The binder covered a mostly helical surface of a ribbon-helix-helix antitoxin from Peptoniphilaceae, where exposed leucine, isoleucine and phenylalanine side chains lay among charged and amide groups. It was an antibody Fv, and its residues are marked VH or VL and numbered sequentially along each chain; unmarked residues are the target's. All structures and binding effects were computed, and none was measured.

Target sequence: MDKEKTIDIIAKDMSISKEDAQRMYENIGSFSDILKKAVVGYFNGERKNYSYKGVSIKDIMEKENASYLNAIFSMDLLMKNPEILQFYDKFTFKKDRVIGKND

Starting Fv: VH: EVQLVESGGGLVQPGGSLRLSCAASGFTVSDAFIHWVRQAPGKGLEWVASINTNLDVISYADSVKGRFTISADTSKNTAYLQMNSLRAEDTAVYYCARFTIERGRFRFRFIFRGFDYWGQGTLVTVSS VL: DIQMTQSPSSLSASVGDRVTITCRASQSIYNFLAWYQQKPGKAPKLLIYSASKLQSGVPSRFSGSRSGTDFTLTISSLQPEDFATYYCQQLFQIPRTFGQGTKVEIK

The predicted pose of the binder on its target:
């Protein structure tokens, strides 16, 4: 992948600064092998629906109203922080409530 | 009001065992991520373990894997740290703490508050 | 594992001084960083989360900032109750790792 082109695509897709997109690009190196494949596939026009602990990329896209690329980064965060599973648990709230418990 | 109260610390010989308790109030322990964080005398903070029983998620630091077991009893609203095969380097004040993540205002963002509630700590001394 | 390198290890300051403590992450952690204050014999207290957001009840003289993987805690005018040890912590992944701490002492 061309580094500068990838950073520009991230910045455009997520409507963020080039500096913030640079930080996101740097984190791809720490992705799991599956998420690295998802990134490569994305730039090759693929949109495979990888899953982690019952949460798929498409689940994240729908729940967070996120692009496929943004959902890859969200899934990396989920894999690094199992606490995020609380927002995707099948026993979460029955209607439009704030995700997570009121602390 | 959210409170965490540790107990069970004490003096133990190397190779011994000890069970710490973290009694929670103001929230349901099984819904939360409860962590143990320790601090050796005069030293910094070291993360030890975490649990959420409803999600069946447990994690350990490499330094304690195979020796320590984190658990929780929902009926007592209490988390536990079973410490086996204790070593001198396990000497520390042990804190339990709640790790909090919230949904942010920004569409795809989580707010990581970190450890916003801590207990007072309980001292474990491993010495001959 | 993400290493958090905190500096200085200690500093001496007078009441009223501006104090700056830095913390560097070994990789990008976005803004997922917290600062804690710890007084002797007490549990740590959360000061700053998301690199720059004040926890409820924390005085406005405390502030946090980020430049890339470099994070800064600033106390604009040091008060007697601010003499303590300060820790940064990355919130990006498990294992949760802390800086080694900065002790702020009376000059």
């Amino acid at each position: 992948m061309d580094k500068e082109k990838t950073i520009d695509i991230i910045a455009k897709d997520m409507s963020i600064s080039k500096e913030d997109a640079q930080r996101m690009y740097e984190n791809i190196g720490s992705f799991s092998d599956i998420l690295k494949k998802a990134v490569v596939g994305y730039f090759n026009g693929e949109r495979k629906n990888y899953s982690y602990k019952g949460v798929s990329i498409k689940d994240i896209m729908e729940k967070e109203n996120a692009s496929y690329l943004n959902a890859i980064f969200s899934m990396d965060l989920l894999m690094k922080n199992p606490e995020i599973l609380q927002f995707y648990d099948k026993f979460t709230f029955k209607k439009d409530r704030v995700i997570g418990k009121n602390d | 009001e959210v409170q965490l109260v540790e107990s069970g610390g004490g003096l133990v010989q190397p190779g011994g065992s000890l069970r710490l308790s973290c009694a929670a109030s103001g929230f349901t322990v099984s819904d939360a991520f409860i962590h143990w964080v320790r601090q050796a005398p005069g030293k910094g903070l070291e993360w030890v373990a975490s649990i959420n029983t409803n999600l069946d998620v447990i994690s350990y630091a490499d330094s304690v894997k195979g020796r320590f077991t984190i658990s929780a009893d929902t009926s007592k609203n209490t988390a536990y740290l079973q410490m086996n095969s204790l070593r001198a380097e396990d000497t520390a004040v042990y804190y339990c703490a709640r790790f909090t993540i919230e949904r942010g205002r920004f569409r795809f963002r989580f707010i990581f508050r970190g450890f916003d509630y801590w207990g007072q700590g309980t001292l474990v001394t491993v010495s001959s | 594992d993400i290493q958090m390198t905190q500096s200085p290890s200690s500093l001496s300051a007078s009441v009223g001084d501006r104090v700056t403590i830095t913390c560097r992450a070994s990789q990008s952690i976005y803004n997922f960083l917290a600062w804690y204050q710890q007084k002797p014999g007490k549990a740590p207290k959360l000061l700053i989360y998301s690199a720059s957001k004040l926890q409820s009840g924390v005085p406005s003289r405390f502030s946090g900032s980020r430049s890339g993987t470099d994070f800064t805690l600033t106390i604009s005018s040091l008060q007697p109750e601010d003499f303590a040890t300060y820790y940064c912590q990355q919130l990006f992944q498990i294992p949760r790792t802390f800086g080694q701490g900065t002790k702020v002492e009376i000059k």

Each trial was compared with the parent sequence, meaning the best design up to that point.

The first trial, VH F110Y in CDR-H3, left predicted binding essentially unchanged. Either ring rested against I84 and F87, and the new hydroxyl formed a hydrogen bond to E64. That bond may only have repaid the cost of taking both groups out of water. Phenylalanine was retained.

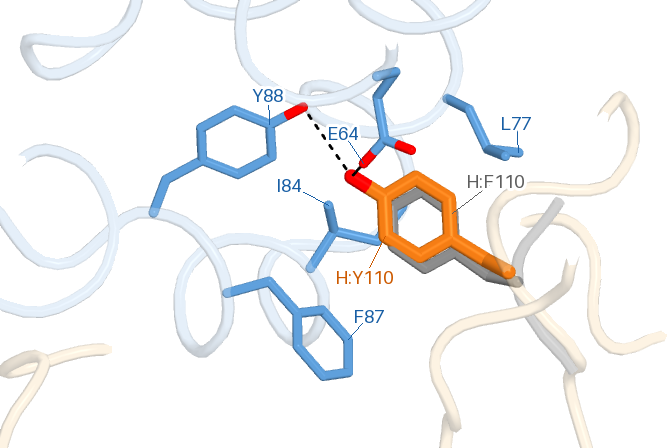
VH F110Y near E64, I84 and F87, with the old side chain gray, the new one orange and target residues blue. These views use one predicted model apiece and draw its polar contacts as dashes; some don't hold up in repeat predictions, and the text doesn't count them.

The second trial, VH I58T/VH F106G/VL Q93S, improved predicted binding and supplied the new parent sequence. Neither VH position held a steady target contact before or after, and the CDR-L3 serine lay against K80 as glutamine had. The gains appeared in CDR-H3, where VH R107 reached M24 and made a backbone hydrogen bond to N70, while VH F108 met L77. The neighbouring glycine may have let the loop settle, but no single mutation could be credited.

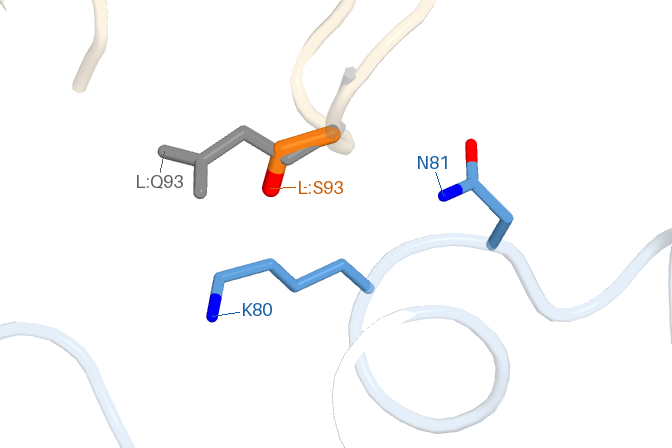
VL Q93S beside K80 and N81.

With VH F108Y/VL L91T/VL S93Y, predicted binding was greatly reduced. VH F108 had occupied a hydrophobic patch formed by M24, F73 and L77, whereas tyrosine found no lasting contact, and VH R107 lost M24 and N70. The two VL positions still grazed N81 and leaned on K80, respectively. New salt bridges, from VH R109 to E64 and VL R66 to D20, did not compensate. A hydroxyl plausibly suited the nonpolar patch poorly, although the VL mutations may have contributed.

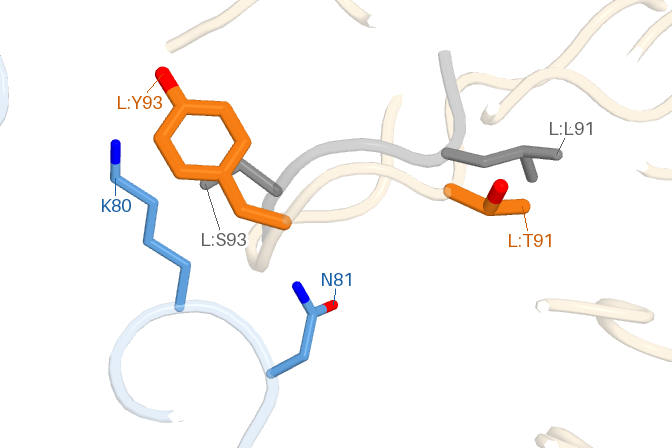
VL L91T/VL S93Y with K80 and N81.

VH R103Y/VL Y30N/VL F92V proved far inferior by the score. In the parent sequence, VH R103 had paired with E64 and touched F87, though it lay near the like charge of K63. VL Y30 in CDR-L1 had covered R23, M24 and N27, and VL F92 in CDR-L3 had covered L77 and K80. The mutant could not be placed reliably on the target, so the loss of two broad VL rings remained only a possible cause.

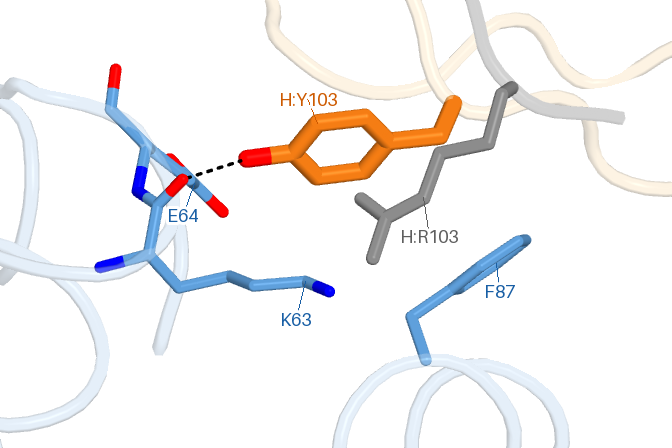
VH R103Y among K63, E64 and F87.

On its own, VL S93V reduced predicted binding. Both residues touched K80, so the contacts did not explain the result. A branched, nonpolar side chain may have fitted this part of CDR-L3 less well than serine.

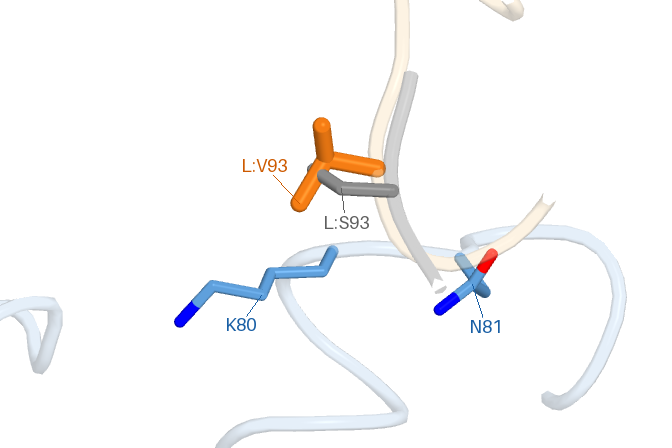
VL S93V next to K80 and N81.

Predicted binding was about the same after VH S59G/VH F110Y, and neither mutation was kept. Glycine removed a glancing contact between CDR-H2 and P82. Tyrosine again bonded to E64 while staying on I84 and F87, and VH R107 lost its backbone bond to N70. These changes were either minor or offset one another.

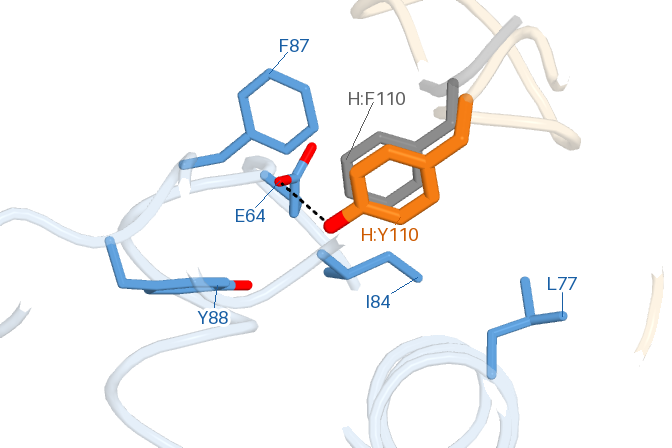
VH F110Y with E64, I84, F87 and Y88.

The seventh trial, VH R109K/VL F92Y, was superior by the score, and both mutations were carried forward. In CDR-H3, lysine stayed against E64 but gave up arginine's hydrogen bond to that residue's backbone. VL Y92 preserved the ring contacts with L77 and K80 and the backbone bond to N81, and added hydrogen bonds to N27 and D76. A hydroxyl with polar partners at the edge of a hydrophobic contact offered a likely explanation, though it was never tested apart from the lysine.

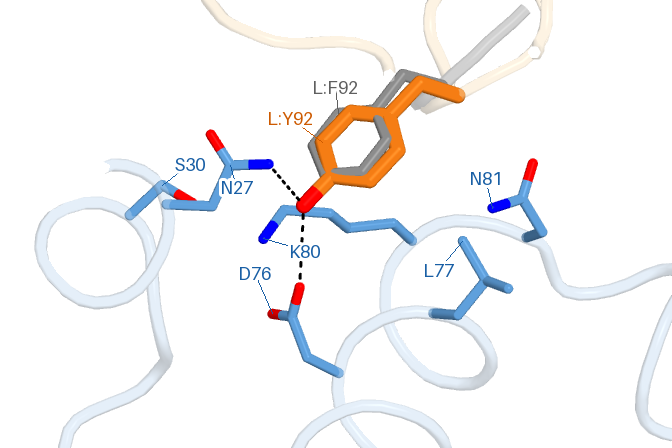
VL F92Y amid N27, D76, L77, K80 and N81.

VL Y30R/VL Y92H sharply reduced predicted binding. VL Y30 had spread over R23, M24 and N27, hydrogen bonding to the last, but arginine merely brushed L77. Its positive charge may have been unwelcome near R23. Histidine kept K80 and the backbone bond to N81 but lost L77, N27 and D76. The disturbance extended to VH R107, which left M24 and N70.

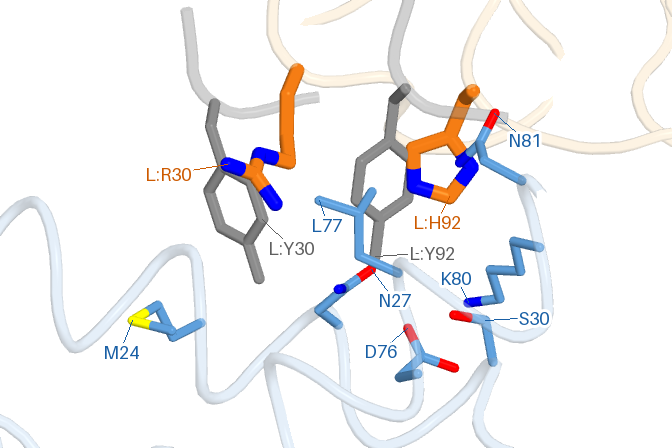
VL Y30R/VL Y92H with M24, N27, D76, L77 and K80.

In CDR-H2, VH L55I made no appreciable difference to predicted binding. Leucine had touched L85, Q86 and D89, while isoleucine touched L85 and F91. Elsewhere, VH F33 traded P82 for Q86 and VL Q27 gained a hydrogen bond to N27. Either aliphatic shape seemed adequate beside L85, and leucine stayed.

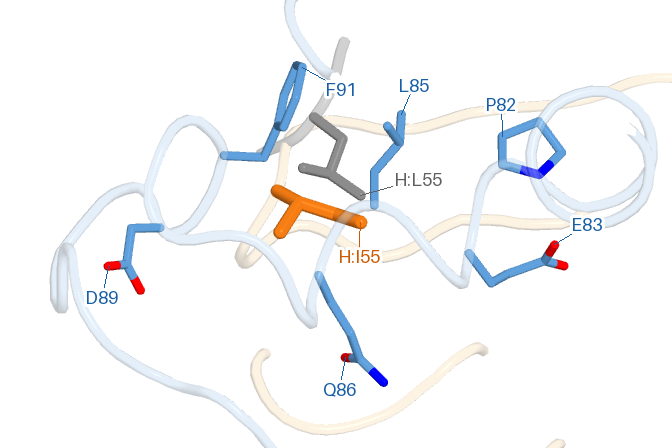
VH L55I near L85, Q86, D89 and F91.

The tenth trial introduced VH F110Y into the updated parent sequence, and predicted binding was again unchanged. The ring held I84 and F87, gained contact and a hydrogen bond with E64, and lost Y88. Across three backgrounds, the extra bond had brought no evident benefit, so phenylalanine remained.

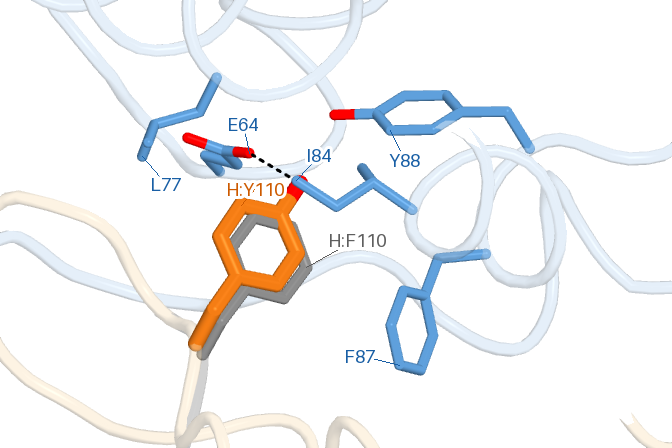
VH F110Y alongside E64, I84, F87 and Y88.

VH I101V, which removed one carbon from a CDR-H3 side chain, improved predicted binding and entered the parent sequence. Valine kept F87 but withdrew from E83. VH N52 in CDR-H2 now settled against E83 and hydrogen bonded to its backbone and to Q86. The smaller residue apparently made room for these interactions, which seemed to outweigh losses elsewhere, including VH F33 on P82 and the bond from VL Y92 to N27.

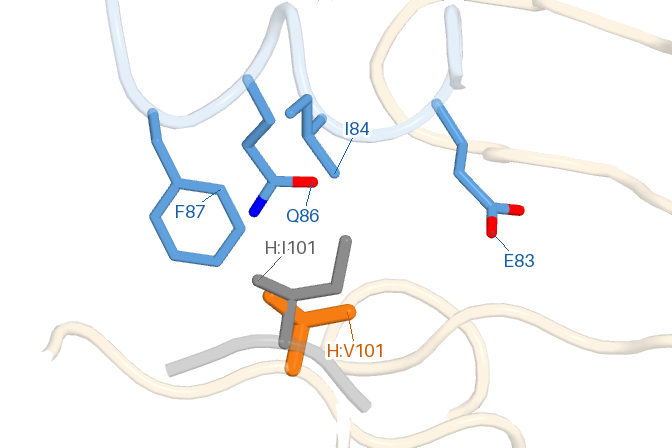
VH I101V with E83, I84, Q86 and F87.

Lengthening a CDR-H2 amide through VH N54Q left predicted binding much as it was. Glutamine still touched Q86 but lacked asparagine's hydrogen bond to it, suggesting that this bond contributed little. The mutation was not adopted.

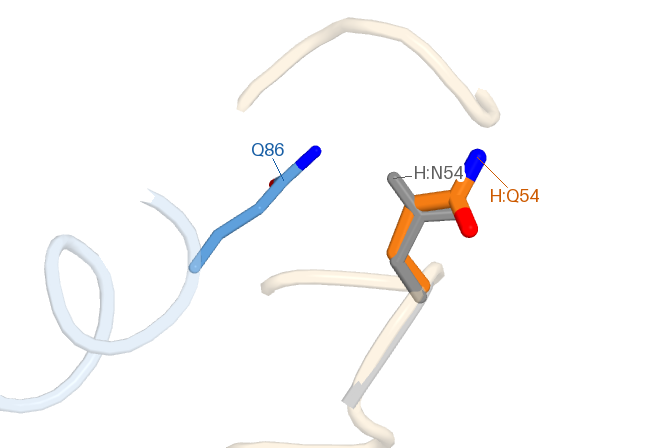
VH N54Q beside Q86.

VL S93D was inferior by the score. Aspartate lay against K80, as serine had, but formed no salt bridge despite the opposite charges. Across the interface, VH V101 returned to E83 and VH N52 lost its hold on E83 and Q86, so the cost may have been indirect.

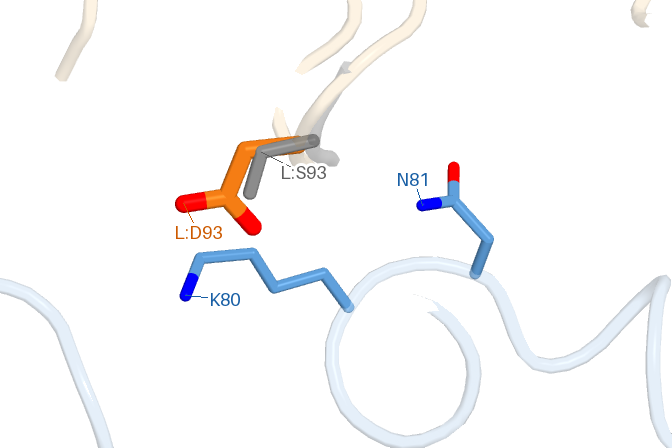
VL S93D near K80 and N81.

The combination VH V101L/VL Y92L/VL R96Y brought a large reduction in predicted binding, and the Fv shifted on the target. VL R96 in CDR-L3 had formed a salt bridge with E83; tyrosine kept a hydrogen bond to N81 but could not replace the charge. VL L92 retained only L77, giving up D76, K80 and N81. The bulkier VH L101 extended onto E83 and I84, while VH N52 lost E83 and Q86. Each was a plausible liability, and their shares could not be separated.

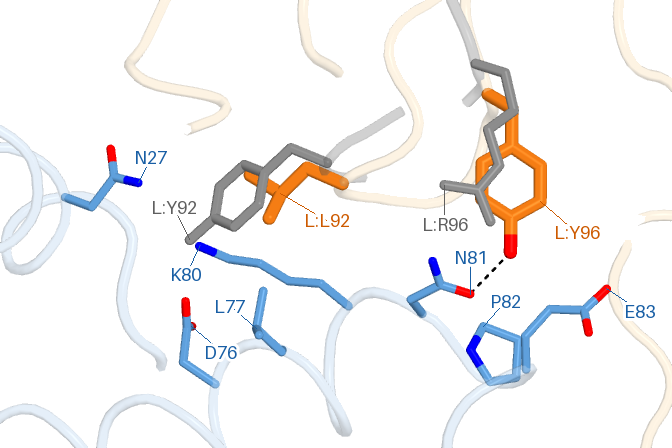
VL Y92L/VL R96Y with D76, L77, K80, N81 and E83.

After VL F32K in CDR-L1, predicted binding was reduced. Lysine still reached L77, but the binding pose moved and VH N52 again parted from E83 and Q86. A flexible, charged chain was probably a poor substitute for a flat ring against leucine.

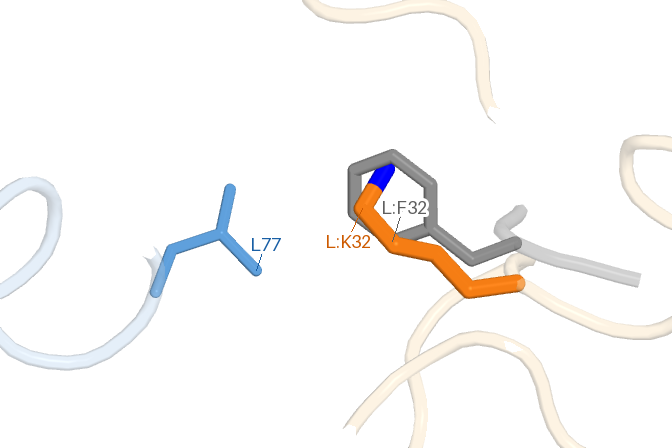
VL F32K beside L77.

VH V57I in CDR-H2 left predicted binding effectively unchanged and was not kept. Isoleucine maintained valine's contact with P82 and also reached L85, but the added nonpolar contact gave no clear advantage.

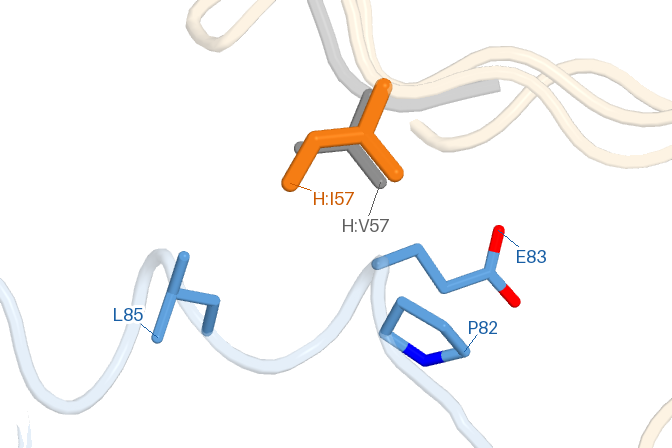
VH V57I with P82, E83 and L85.

The best design overall was the one produced by the eleventh trial. It carried VH I58T/I101V/F106G/R109K and VL F92Y/Q93S, had a confidently modelled interface, and was far superior to the starting Fv by the score.

Final Fv: VH: EVQLVESGGGLVQPGGSLRLSCAASGFTVSDAFIHWVRQAPGKGLEWVASINTNLDVTSYADSVKGRFTISADTSKNTAYLQMNSLRAEDTAVYYCARFTVERGRGRFKFIFRGFDYWGQGTLVTVSS VL: DIQMTQSPSSLSASVGDRVTITCRASQSIYNFLAWYQQKPGKAPKLLIYSASKLQSGVPSRFSGSRSGTDFTLTISSLQPEDFATYYCQQLYSIPRTFGQGTKVEIK

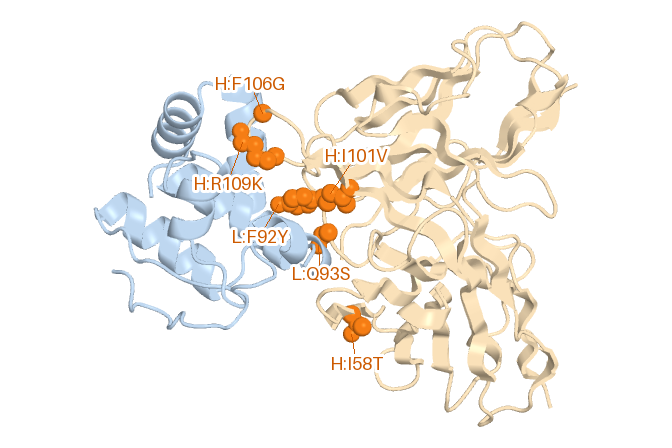
The final complex, with the target pale blue, the binder pale orange and side chains that differ from the start as orange spheres.

Taken together, the predictions favored aromatic cover for the target's hydrophobic surface: VH F108 on F73 and L77, VL F32 on L77, and either phenylalanine or tyrosine at VH 110 on I84 and F87. Tyrosine suited the mixed sites, with VL Y30 spanning M24 and N27, and VL Y92 spanning L77 and D76. The polar centre was E83, held by the positive charge of VL R96 and by hydrogen bonds from VH H35 and VH N52, although none of these was tested alone. Small side chains were preferred at two positions, valine at VH 101 and serine at VL 93, while VH 54, 55 and 57 tolerated conservative exchanges. The predictions argued against lysine at VL 32 and valine or aspartate at VL 93. Less directly, because those mutations came in groups, they also argued against a hydroxyl at VH 108, the loss of the large rings at VL 30 and 92, and leaving E83 without its arginine partner.